An antibody Fv against a Salvia PYRICULARIA ORYZAE RESISTANCE 21-like protein

The starting design was an antibody Fv that the model could not place with confidence on its target, protein PYRICULARIA ORYZAE RESISTANCE 21-like from Salvia subgen. Calosphace. All structures and binding effects here were computed, and experiments might disagree.

Target sequence, possibly a single domain: MATENLSIMTLNVDLQCPRCYNKLRKILCDIPQVRDRVYDMNKNQVMITVACCNPEKIRDKLCSKGRKVIKSIIM

Starting design: VH: QVQLQQSGAELVKPGASVKISCKASGYVFPMLSQNWVKQRPGKGLEWIGQIQRVLQQTNYNGKFKGKATLTADKSSSTAYMQFSSLTSEDSAVYFCAREDQGREGDKDYWGQGTTLTVSS VL: DIQMTQTTSSLSASLGDRVSISCRASQDTFLVYNWYQQKPDGTVKLLIHYAEKLPSGVPSRFSGSGFGTDYSLTITNLEQEDIATYFCQQEMLVLITFGAGTKLEIK

Here is the predicted structure of the unmutated complex.
């Protein structure tokens, strides 16, 4: 029985900035391991689920691609 | 293949409460969020809110705060929407829906709808 | 709130026609808007995701376009199965809203 390794990451992002939101959306769409996302406008956070055996590689990819948009990532 | 199965039609009196269920089958993504949408006869679609099952986090259309309550069962793929203090304005078809945001073909899943009739 | 306005409530066209359905947002959505199709039997599906992306299984005769606050859905080579109501929908943060819908009928 195969089970996906799912990790949760919280991205701190300025969700009041539409350009930042759209750039984040494009970054997340280009990473196939990102499966779901929940936006919290009040906390300026996006919670994502990541299907990957090594989620730290996905976090590092997000930091690199999202340097100008993602303020921090909580695992 | 993913299917969303909603509970059956409800006929209730004004002032009553009702709870509509939406169960996902054929799928094992426990973390997908679920949206709820209202459609009155002959009218358009109106978003009620969403719930993320793992986080138990909800977001509501302000129009439905205090009217609708969204919950989800962590142990099954079932989400619920409960209405209270029903009026004739609440008579509508209610849909649950969720997105699979896969890279090569975004896909959504909609339940069959649940008809709610509020009459005296 | 971002309001989505579809001023045309119904539209009639012939098989094989090219039609466009308009939607106007009360403010720029930065392409974070979608199109939905609701068939006469009530079934709903995503037709265009994020302004222009076609989900799997959606025919290429559907396309989305727009700039700023003015958006359109274009259907070419109209077929009988395209009889439906079409909704634009924005999902800018927390608050999802739909247009009132445009009902497409075939003469």

Binder residues are marked HC (heavy chain) or LC (light chain), and unmarked residues belong to the target. Numbering runs sequentially along each chain rather than following an antibody scheme.

1. The first candidate made HC S33R in CDR-H1, where the serine had no reliable contacts. It ranked lower than the start, which remained the working design. Its placement was also uncertain, leaving no structural explanation.

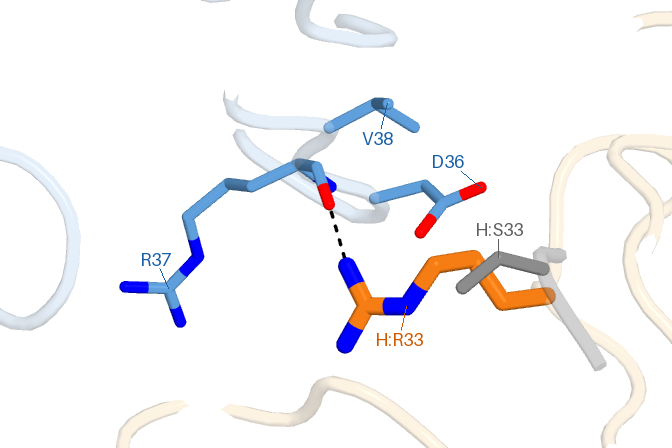
HC S33R near target Asp36, Arg37 and Val38, with the old side chain gray, the new one orange and target residues blue. Here and below, any dashes link polar atoms that lie close in one sampled model; the discussion ignores those that don't recur across predictions.

2. HC N59L in CDR-H2 came with LC F30M and V32L in CDR-L1, all at positions without established partners. The ranking hardly moved. No dependable pose emerged, and the edits were dropped.

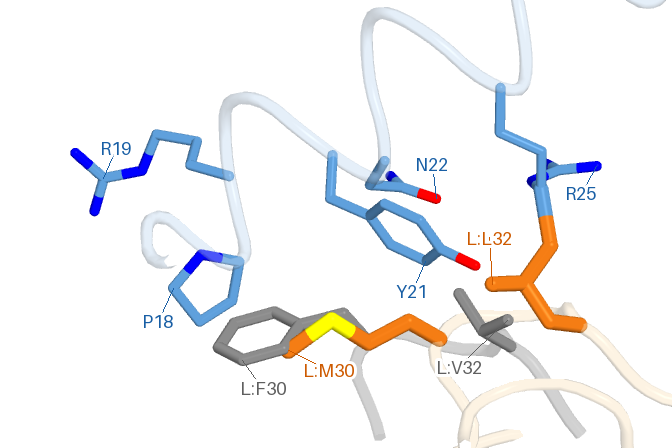
LC F30M and V32L near target Pro18, Arg19, Tyr21, Asn22 and Arg25.

3. HC M31F replaced a flexible CDR-H1 methionine, its contacts unknown, with an aromatic ring. The predicted effect was neutral. The binding site stayed unresolved, and the start was retained.

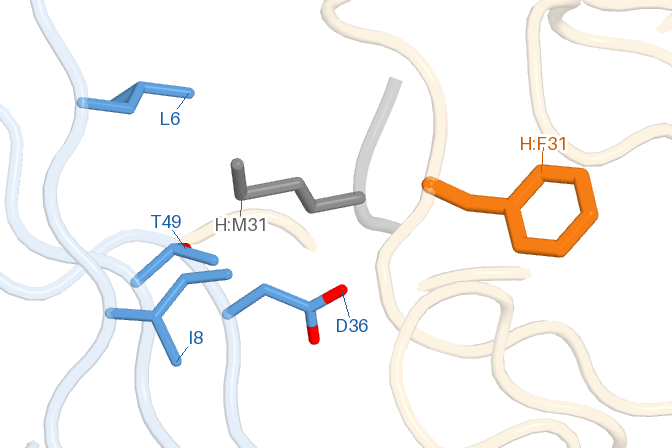
HC M31F near target Leu6, Ile8, Asp36 and Thr49.

4. HC L32I and S33L joined LC F30L and Y50R, the last in CDR-L2. None of the old residues had a defined partner. The calculation disfavored the set, which was discarded. Without a trustworthy pose, the cause was unclear.

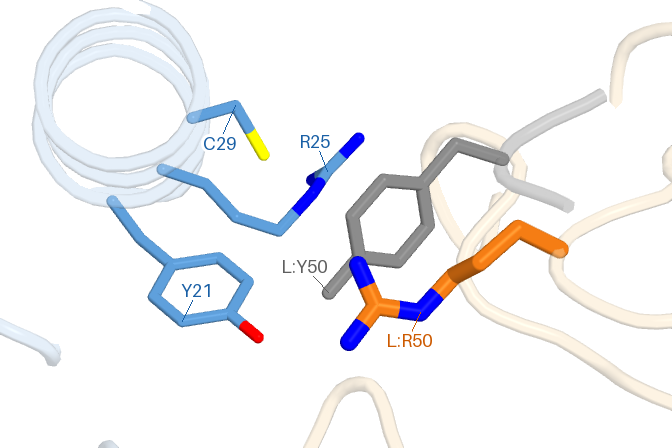
LC Y50R near target Tyr21, Arg25 and Cys29.

5. LC M92Y changed a CDR-L3 methionine with no assignable contacts. The candidate ranked higher and became the working design. A credible pose appeared, with LC Tyr92 against Pro18 in a target helix. Aromatic rings stack well on proline, which may have anchored the loop.

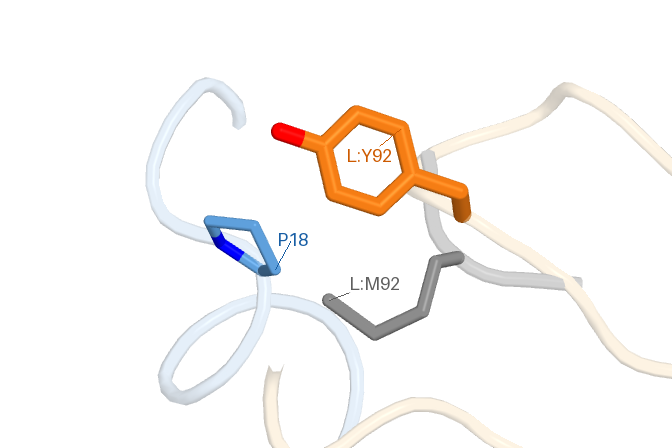
LC M92Y with target Pro18, the old binder overlaid on the new pose.

6. HC M31F returned alongside HC V54Y and E99L. The methionine had rested on Asp36, Val38 and Met47, the CDR-H2 valine had no lasting contact, and the CDR-H3 glutamate formed a salt bridge with Arg25. The modelled interaction got stronger, and all three edits were kept. HC Phe31 covered more of the target's strands, adding Ile8, Arg37, Ile48 and Thr49, while HC Tyr54 reached Met47. HC Leu99 made no steady contact. Broader packing may have outweighed the lost salt bridge, though no edit was isolated on this background.

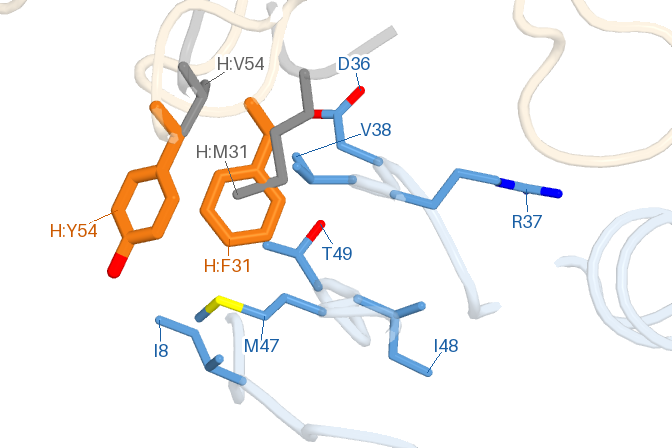
HC M31F and V54Y with target Ile8, Asp36, Arg37, Val38, Met47, Ile48 and Thr49.

7. LC L93S removed a CDR-L3 leucine that lay against Pro18, Tyr21 and Met41 and hydrogen-bonded to Tyr21 through its backbone. The predicted effect was strongly negative, and the leucine stayed. The pose became uncertain again, probably because small, polar serine could not cover this hydrophobic patch.

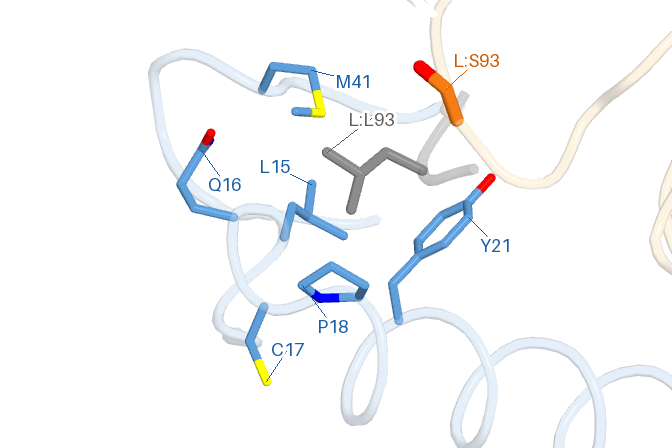
LC L93S near target Leu15, Pro18, Tyr21 and Met41.

8. This candidate combined HC Y54H and D100G with LC F30Y and L93V. HC Tyr54 had touched Met47, HC Asp100 had touched Arg37, LC Phe30 had met Arg19 and Asn22, and LC Leu93 had covered the Tyr21 patch. It scored far above the working design and replaced it. LC Val93 nestled among Leu15, Tyr21, Tyr39 and Met41, LC Tyr30 added a hydrogen bond to Arg19, and HC His54 stayed on Met47. HC Gly100 left the target, but its flexibility may have helped HC Gln101 form new hydrogen bonds to Asp36 and the Arg37 backbone. The gain belonged to the set, and came despite losing a salt bridge from LC Lys53 to Asp30.

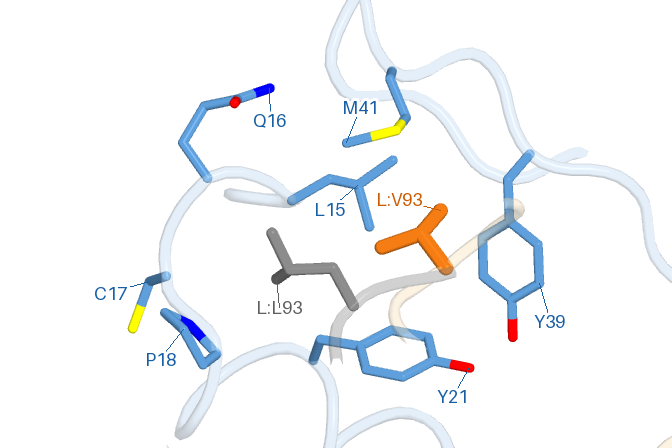
LC L93V with target Leu15, Pro18, Tyr21, Tyr39 and Met41.

9. HC P30T and F31L were joined by LC Y92F. The proline had touched Thr49, the phenylalanine had spanned the strands, and the tyrosine had by now formed hydrogen bonds to the Leu15 and Cys17 backbones. The candidate ranked far lower and was dropped. HC Thr30 lost contact, HC Leu31 only grazed Asp36 and Thr49, and LC Phe92, lacking a hydroxyl, kept packing on Pro18 and Tyr21 but lost those bonds. Any of these losses could have contributed.

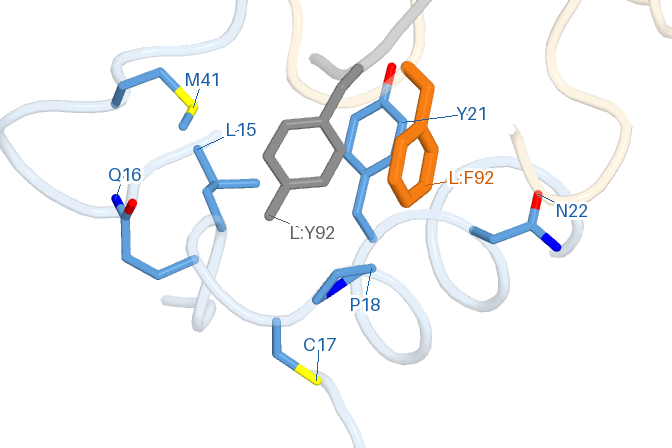
LC Y92F with target Leu15, Cys17, Pro18, Tyr21 and Met41.

10. HC L32F enlarged a CDR-H1 residue that had no consistent target contact. The calculation favored it, making this the working design. The pose shifted as HC Phe32 settled against Leu6, Arg35, Asp36 and Thr49. HC Val28 and Phe31 also reached Leu6, the latter giving up Asp36, Arg37 and Val38. The larger ring probably filled space that leucine had left open.

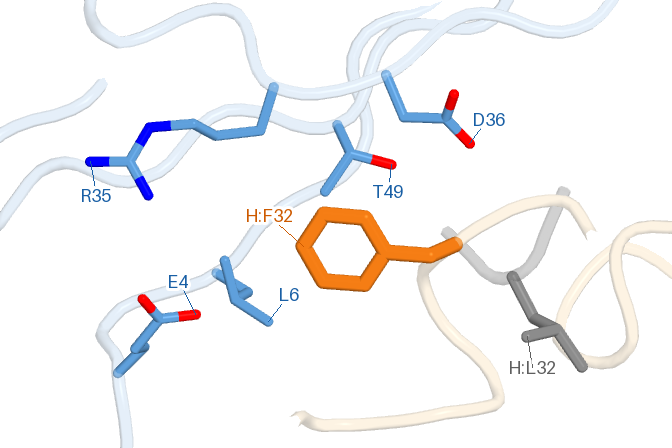
HC L32F with target Leu6, Arg35, Asp36 and Thr49, the old binder overlaid on the new pose.

11. HC F31L and G102N came with LC L31Q. The phenylalanine had rested on Leu6 and Ile8, while the glycine brushed Cys29 and the leucine brushed Pro18 and Asn22. The predicted effect was negative, so none was kept. HC Leu31 preserved the old contacts, HC Asn102 added hydrogen bonds to the Pro32 and Val34 backbones, and LC Gln31 lost touch. With mixed changes elsewhere too, the contacts did not clearly explain the decline.

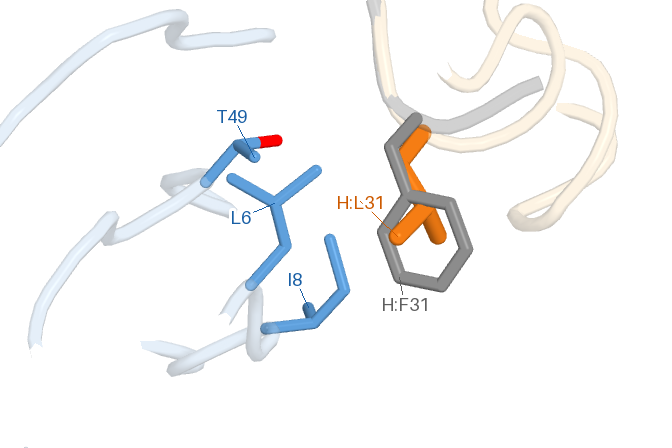
HC F31L with target Leu6, Ile8 and Thr49.

12. HC F32A cut back the ring lying on Leu6, Arg35, Asp36 and Thr49. The modelled interaction became much weaker, and the phenylalanine stayed. Alanine merely skimmed Asp36, and HC Val28 and Phe31 lost Leu6. Together with the leucine result, this suggested that a large side chain here seated the whole loop.

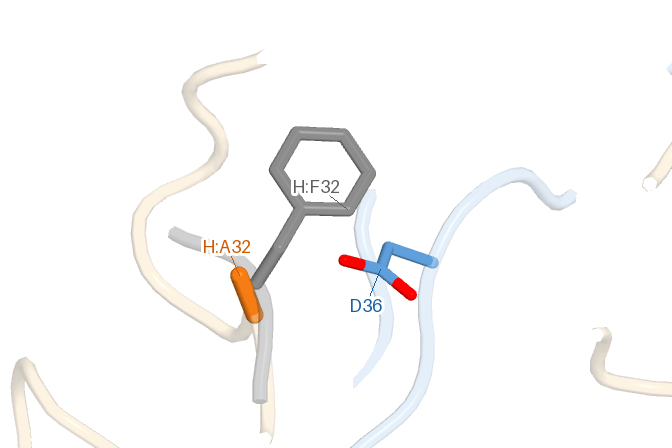
HC F32A with target Asp36, the old binder overlaid on the new pose.

13. HC F31Q, N59W and R103M accompanied LC E91Y. HC Phe31 had covered Leu6 and Ile8, HC Asn59 had bonded to the Tyr39 backbone, and HC Arg103 to the backbones of Ile31, Pro32 and Val34. LC Glu91, in CDR-L3, had held a hydrogen bond to Tyr21 and salt bridges to Arg25 and Arg37. The candidate scored far below the working design and was discarded. In a shifted pose, HC Gln31 gained hydrogen bonds to Glu4 and Arg35, but the other three replacements lost their predecessors' polar contacts. Removing the charge that paired with two arginines was one plausible cause.

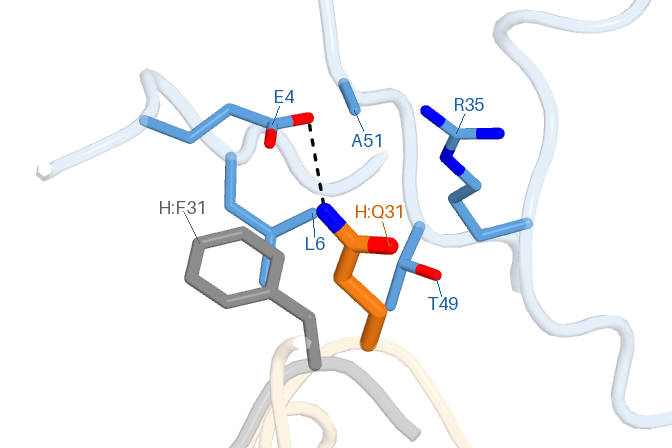
HC F31Q with target Glu4, Leu6, Arg35 and Thr49, the old binder overlaid on the new pose.

14. HC N59Y and Q101Y were combined with LC Y30Q and E91W. The old residues had hydrogen-bonded to Tyr39, Arg37, Arg19 and Tyr21, respectively, and the glutamate also supplied its salt bridges. The calculation strongly disfavored the set, leaving the working design unchanged. HC Tyr59 kept its bond, but HC Tyr101 only leaned on Arg37, and LC Gln30 and Trp91 scarcely reached the target. Losing LC Glu91 was again a suspect, though never tested alone.

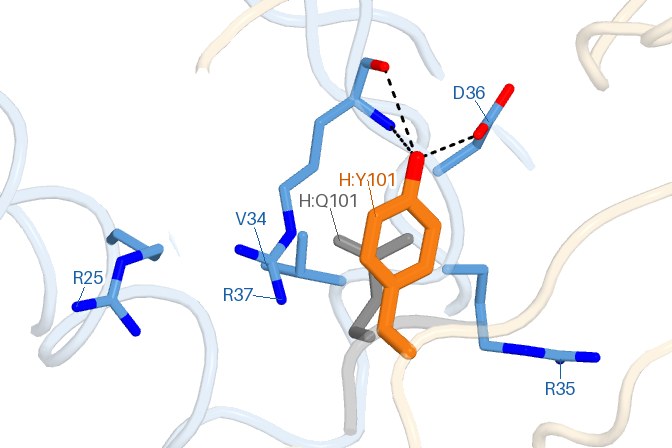
HC Q101Y with target Arg25, Arg35, Asp36 and Arg37.

15. HC R103F replaced the CDR-H3 arginine that bonded to the loop around Pro32 while sitting close to positively charged Arg35. The ranking was essentially unchanged, and the edit was not adopted. The ring lay against Pro32 and Arg35, and its backbone bonded to that of Cys29. Relief from charge repulsion may have offset the lost hydrogen bonds.

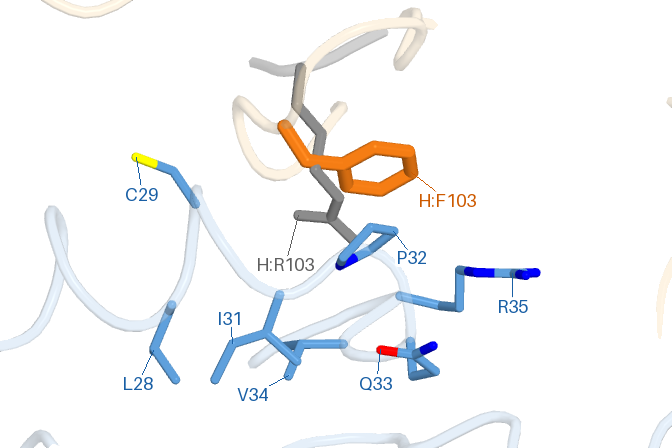
HC R103F with target Cys29, Ile31, Pro32, Val34 and Arg35.

16. HC Q57V shortened a CDR-H2 glutamine that touched Val38 and Met47 and bonded to the Tyr39 backbone. The candidate scored about level with the working design, which stood. Valine retained only Val38, suggesting that the other contacts added little net benefit.

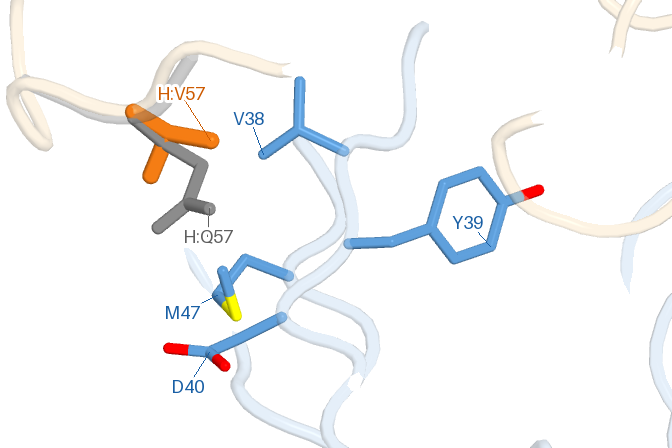
HC Q57V with target Val38, Tyr39 and Met47.

17. HC Q101V altered the CDR-H3 glutamine that lay on Arg35 and Asp36 and hydrogen-bonded to Arg37. The predicted effect was negligible, so glutamine stayed. Valine kept that packing and added Leu28 and a backbone hydrogen bond to Arg25, perhaps compensating for the lost bond.

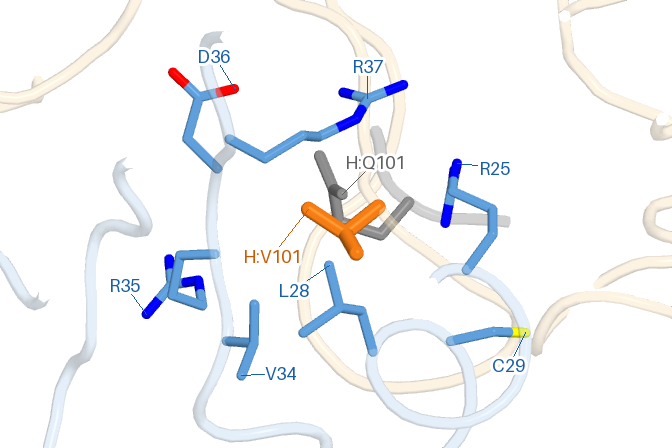
HC Q101V with target Arg25, Leu28, Arg35, Asp36 and Arg37.

The best design overall was candidate 10, which ranked far above the start and had a confidently predicted interface. It carried HC M31F, L32F, V54H, E99L and D100G, with LC F30Y, M92Y and L93V.

Final design: VH: QVQLQQSGAELVKPGASVKISCKASGYVFPFFSQNWVKQRPGKGLEWIGQIQRHLQQTNYNGKFKGKATLTADKSSSTAYMQFSSLTSEDSAVYFCARLGQGREGDKDYWGQGTTLTVSS VL: DIQMTQTTSSLSASLGDRVSISCRASQDTYLVYNWYQQKPDGTVKLLIHYAEKLPSGVPSRFSGSGFGTDYSLTITNLEQEDIATYFCQQEYVVLITFGAGTKLEIK

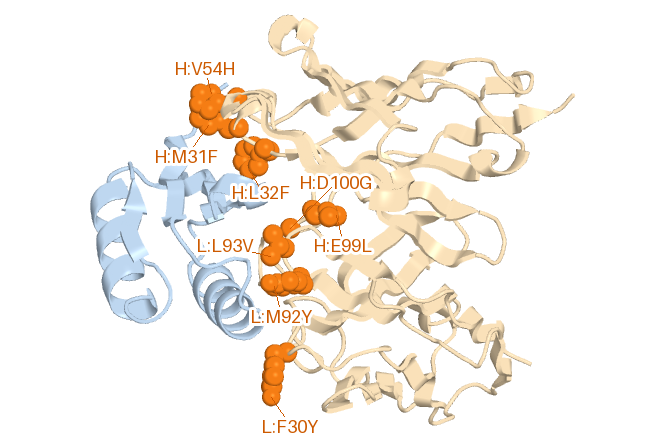
The final complex, with the target pale blue, the binder pale orange and side chains that differ from the start as orange spheres.

The predictions favored a binder that covered two patches. On the strands around Leu6, Ile8 and Thr49, they favored a large aromatic at HC 32, with phenylalanine beside it at HC 31 on less direct evidence. Around Pro18, Tyr21 and Met41, they favored tyrosine at LC 92 and a hydrophobic valine or leucine at LC 93. Single edits gave the clearest support for HC 32, LC 92 and LC 93. Grouped edits suggested keeping acidic LC Glu91 against Arg25 and Arg37, and LC Tyr30 against Arg19, while HC 57, 101 and 103 each tolerated a nonpolar replacement. The calculations argued against a small side chain at HC 32, a small polar one at LC 93 and, more tentatively, trading the charge at LC 91 for aromatic bulk.